Designing a minibinder against a bacterial phosphohistidine phosphatase

A phenylalanine in a surface loop is the most distinctive residue of the site studied here on a bacterial phosphohistidine phosphatase. Its loop also carries a proline, a histidine and glycines, and nearby lie a pocket rich in arginine and histidine and a patch of tyrosine and methionine. The binder has 64 residues. All structures and binding outcomes described here are computed, and none comes from an experiment.

Target sequence: MKKLYLVRHADAESPHFGGSDFNRKLTAFGENKATSLGLLLKNRYIDPDLIVSSDALRAKQTAHILAETLNYKKQIVQENKIYMGGEQQLNDFLMMLDPDIKSVVLVGHNPTLSAFAHTQALQASYSMQPAGVIGLTYSVHDWSEINSRDCSFLFYEWPK

Starting binder sequence: MRVRVDYPDDGVLEAEIKSQADMEKLVESILDAMGGLARLVRLSGPPSDFRRLERLLEARRRAR

At the start, binder residues L13 and A15 in the second strand and D22, K25 and L26 in the first helix surround the target's F17. The binder's D9 forms salt bridges with target R8 and R58, and its M34 rests on target Y83 and H109. Each trial edits the running best and is compared with it.

The first trial combines D10N and M34F. Binder D10, in the second strand, forms a salt bridge with target R8, while the loop residue M34 lies against target Y83 and H109. Binding is predicted to be greatly diminished, and the pair is discarded. The variant has no reliable bound pose. Asparagine gives up the charge that complements arginine, and phenylalanine is less adaptable than methionine, so either could be responsible.

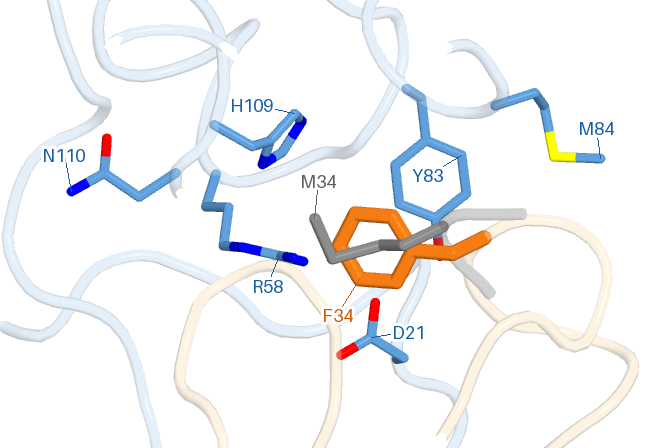
M34F near target Y83, M84 and H109, with the old side chain in gray, the new one in orange and target residues in blue. Here and below, any dashes link polar atoms that lie close in one sampled model; the text follows the consensus of the predictions, so the two can differ.

S29Q lengthens a residue of the first helix that only grazes target G19. The edit seems, in the prediction, to help binding, and it enters the running best. Glutamine hydrogen-bonds to the backbone of target H16, G18 and G19 and packs against F17 and G18, while binder D10 gains a salt bridge with target R24. Glycines leave their backbone accessible, and the longer amide probably reaches groups that serine cannot.

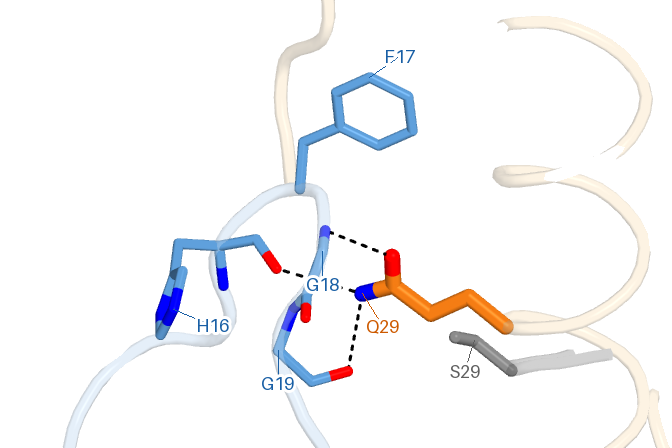
S29Q beside target H16, F17, G18 and G19.

Y7D and D22I come next. Binder Y7, in the first strand, packs against target P15, and D22, in the first helix, against target F17. Together they are likely to be highly detrimental to binding, and neither is kept. No dependable pose emerges. Exchanging an aromatic ring for a charge may strip cover from the proline, and a branched isoleucine may sit poorly in the helix, but the effects cannot be separated.

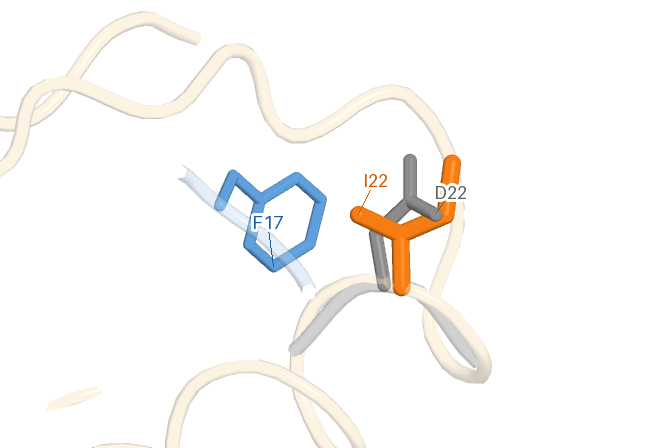
D22I near target F17, with the variant laid onto the earlier design's pose.

G35F places a ring on a binder loop, where glycine scarcely meets target M84. The resulting binder is expected to bind about as tightly as the running best, which stays unchanged. Phenylalanine packs against target M84 and G85, so there is room for it, but the added contact brings no evident gain.

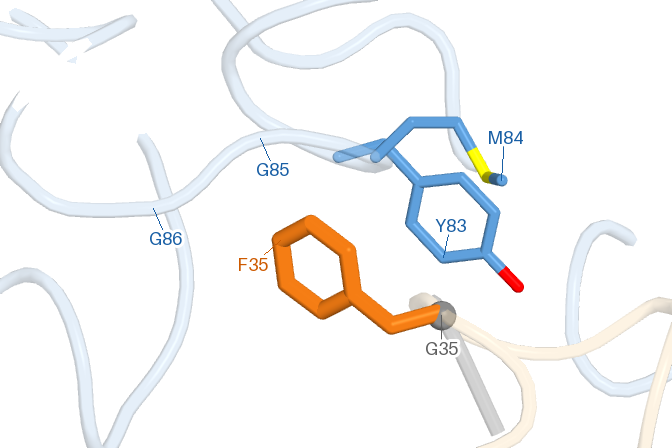
G35F near target Y83, M84, G85 and G86.

G11A is examined in the second strand, where glycine makes only glancing contact with target P15 and R24. Predicted binding is enhanced, and alanine is carried forward alongside Q29. Its methyl group packs against P15. Binder D9 also changes partners, gaining a salt bridge with target R24 while losing the one with R8 and its contacts with H9. The benefit may come from the small nonpolar contact, a stiffer strand or this rearrangement.

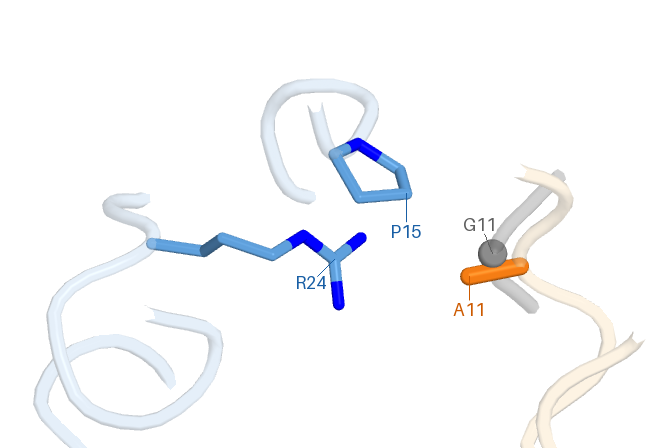
G11A next to target P15 and R24.

D10W replaces the strand aspartate that pairs with target R8. In the model this hurts binding badly, and aspartate stays. Tryptophan merely brushes target R8, N110 and S127. The likely cause is that a charge pair is lost and the large ring finds no snug surface in return.

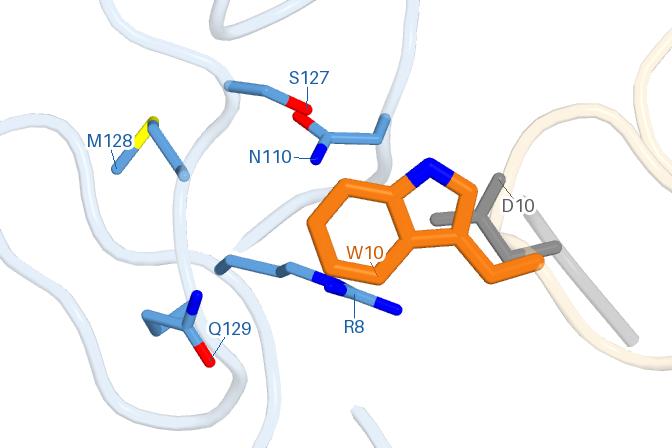
D10W near target R8, N110 and S127.

A15I enlarges a second-strand residue that packs against target F17. It is likely to be neutral for binding and is not adopted. Isoleucine still meets F17, but binder I17 loses its contact with that ring and Q29 its hydrogen bond to target G19. Binder D9 returns from target R24 to R8 and H9. The extra bulk appears to redistribute contacts without improving the fit.

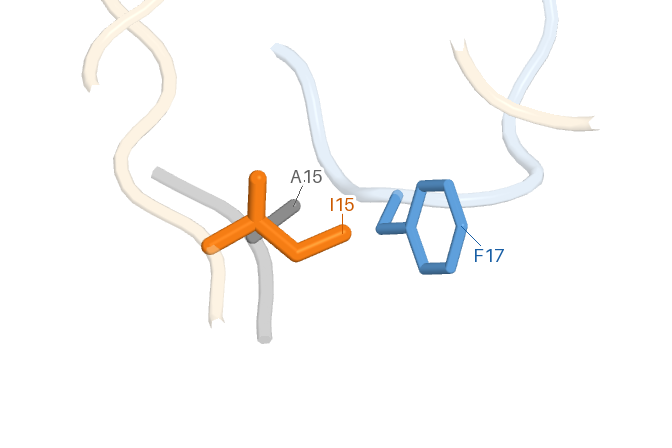
A15I against target F17.

D9A is paired with A15L. The binder's loop residue D9 bridges to target R24 and R58, hydrogen-bonds to R8 through its backbone and sits close to the like-charged D21, while binder A15 touches target F17. The edited binder is expected to bind far less tightly and is set aside. A9 keeps the backbone bond and packs on target N110, but the salt bridges vanish, including that from binder D10 to R8. L15 still meets F17, while binder I17 and P8 lose contact with target F17 and P111, respectively. Since position 15 tolerates isoleucine, the missing charge is the stronger suspect, although it is not tested alone.

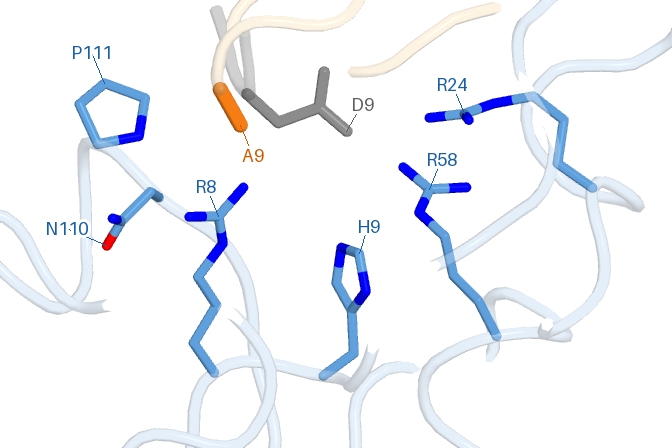
D9A among target R8, R24, R58 and N110.

Here D10W is examined with M34I, altering the binder's salt bridge to target R8 and its packing on target Y83 and H109. Modelled binding is sharply diminished, and both edits are dropped. Tryptophan again makes only faint contact, whereas I34 retains the packing and adds a backbone hydrogen bond to Y83. D10W alone produces a large loss, so little can be concluded about isoleucine.

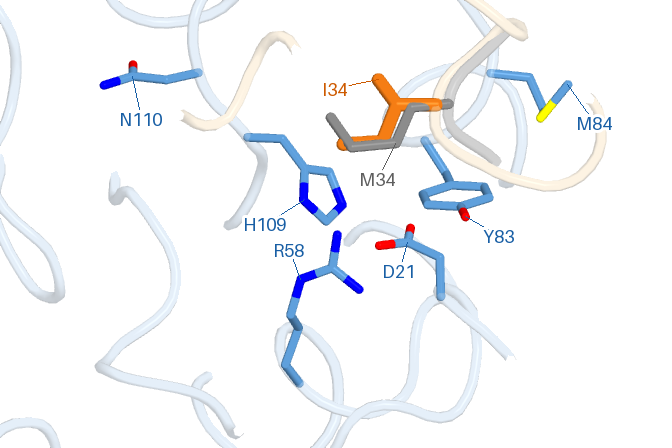
M34I near target Y83, M84 and H109.

A11K and L26F change the strand alanine resting on target P15 and a helix leucine resting on target F17. The prediction suggests that they hurt binding severely, and the running best stands. No trustworthy pose is found. Lysine may be repelled by the nearby target R24, or phenylalanine may crowd F17, but these remain conjectures.

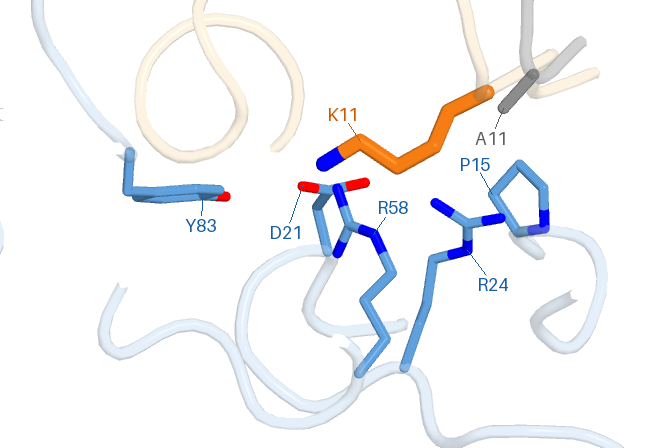
A11K near target P15, R24 and R58, with the variant laid onto the earlier design's pose.

A11Y accompanies Q29N. Binder A11 touches target P15, and Q29 bonds to the backbone of target H16, G18 and G19. The combination is likely to be very detrimental to binding and is not retained. Tyrosine packs on target S14, P15 and R24 and hydrogen-bonds to the backbone of A12, while binder D9 shifts from target R24 toward R8, H9 and N110. Asparagine hardly reaches G18 and G19. Shortening the amide plausibly costs more than the ring supplies, though tyrosine could itself be harmful.

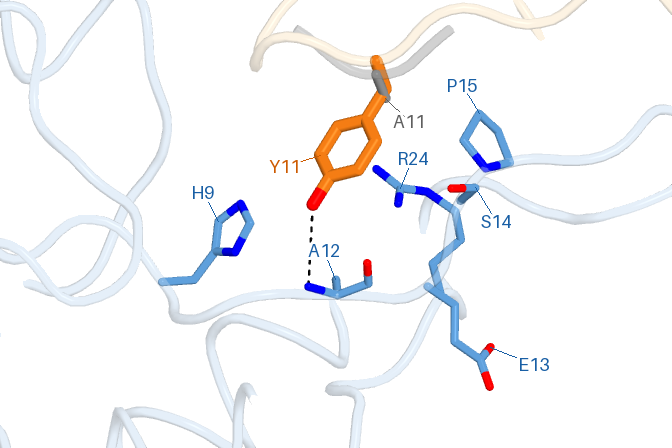
A11Y near target A12, S14, P15 and R24.

L13A trims a second-strand leucine that spans target P15, H16 and F17. With this edit the binder is predicted to bind much less tightly, so leucine remains. Alanine reaches only P15. Leucine probably supplies the nonpolar bulk needed to fill the space along this loop and shield it from water.

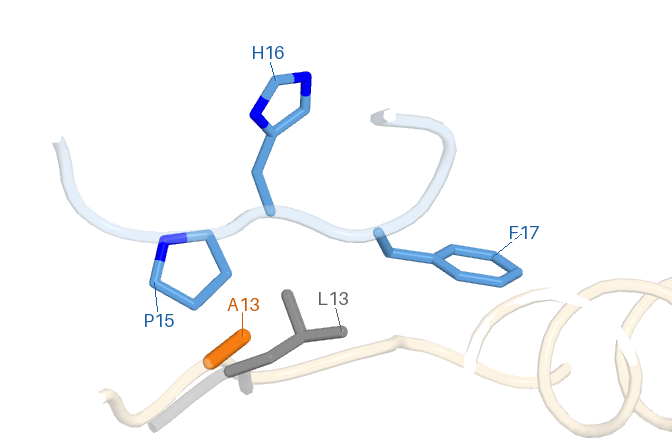
L13A beside target P15, H16 and F17.

Y7W and V12W are examined on the first and second strands, where tyrosine packs against target P15 and valine just skims it. Computed binding is diminished, and neither edit is kept. The tryptophans touch P15 much as their predecessors do, while binder L13 loses its packing on target F17. One or both rings may disturb how the strands sit without adding useful contact.

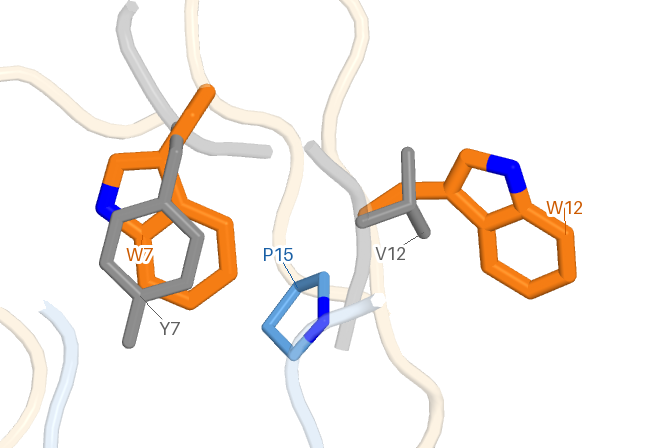
Y7W and V12W near target P15.

Q29S restores serine where the binder's glutamine bonds to the target loop backbone and packs on F17 and G18. The reversion seems to hurt predicted binding, and glutamine is retained. Serine holds no consistent contact with the target, which supports the inference that reach matters here.

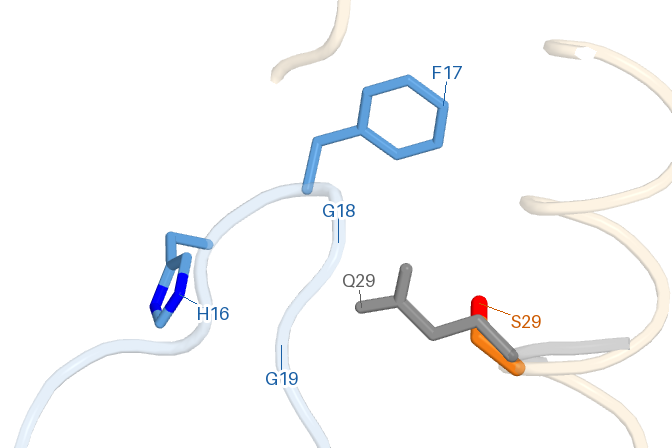
Q29S near target H16, F17, G18 and G19.

A11D puts a negative charge on the strand position that packs against target P15. It is likely to be detrimental to binding, and alanine stays. Aspartate keeps the packing and forms a salt bridge with target R24, but binder D9 loses its own bridge to that arginine. The new pair thus appears only to replace an existing one, while crowding another acid beside binder D9 and D10.

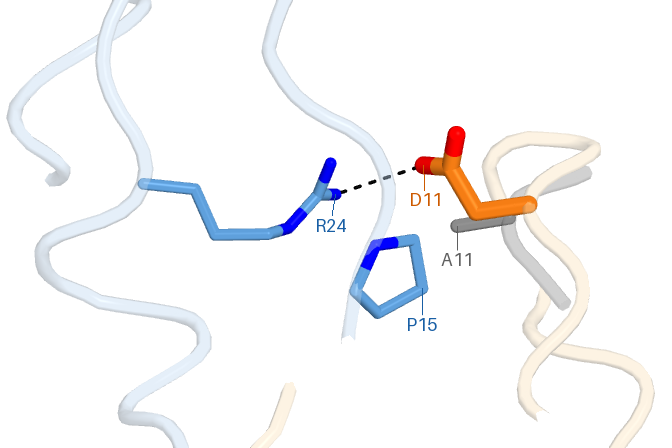
A11D next to target P15 and R24.

M34P and G35F alter adjacent binder loop residues, the methionine lying on target Y83 and H109 and the glycine barely reaching target M84. Following these edits the binder is expected to bind more tightly, and both join the running best. Proline packs on Y83 and M84, and phenylalanine takes over the contact with Y83 and H109. Binder Y7 loses contact with target P15, and Q29 its bond to G19. Because G35F alone is neutral in an earlier design and faces M84 and G85 there, proline may redirect the ring by constraining the loop. Proline is not tested alone, so the gain belongs to the pair.

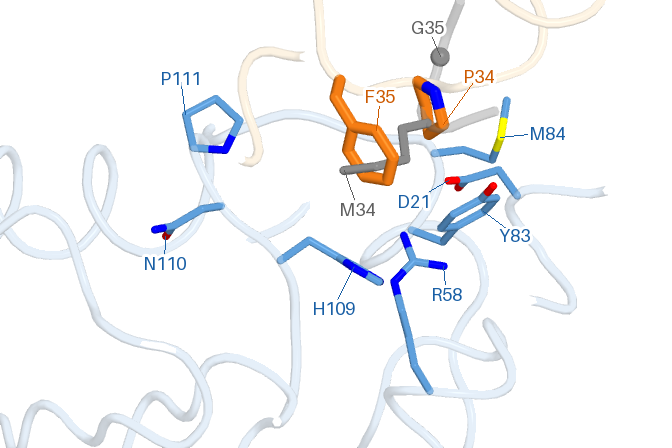
M34P and G35F near target Y83, M84 and H109.

Q29L is examined at the helix position that hydrogen-bonds to the backbone of target H16 and G18 and packs on F17 and G18. Predicted binding is greatly diminished, and the edit is rejected. The variant yields no credible pose. Leucine has similar bulk but its side chain cannot form hydrogen bonds, suggesting that this position needs polarity as well as length.

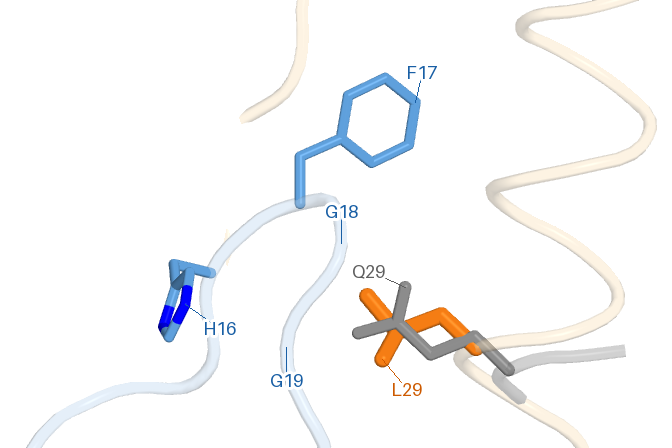
Q29L near target H16, F17, G18 and G19.

The best design overall carries G11A, S29Q, M34P and G35F. It is predicted to bind far better than the starting binder, and its interface is modelled with confidence.

Final binder sequence: MRVRVDYPDDAVLEAEIKSQADMEKLVEQILDAPFGLARLVRLSGPPSDFRRLERLLEARRRAR

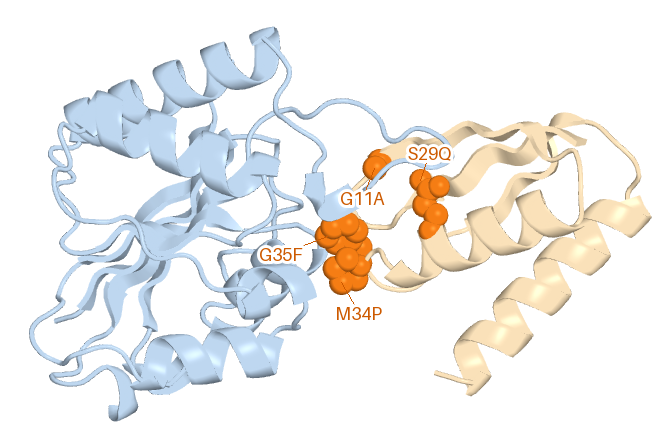
The final complex, with the target in pale blue, the binder in pale orange and side chains that differ from the start as orange spheres.

The predictions favor a binder that encloses target F17 and engages the loop around it. Binder L13 supplies nonpolar bulk along target P15, H16 and F17, with A15, I17, D22, K25 and L26 completing the enclosure. Position 29 calls for a long polar side chain that reaches the loop backbone, and glutamine fares better than serine or leucine. At position 11, a small alanine against target P15 is preferred to glycine or aspartate.

Toward the target's arginines, the predictions favor keeping the binder's aspartates at positions 9 and 10, which finally pair with R24 and R8, with the more direct evidence at position 10. Over target Y83, M84 and H109, they favor binder P34 and F35 together. The changes to avoid are trimming L13, shortening Q29 or removing its amide, removing either aspartate and adding another at position 11. Extra bulk at positions 7, 12 and 15 brings no predicted benefit in the variants tried.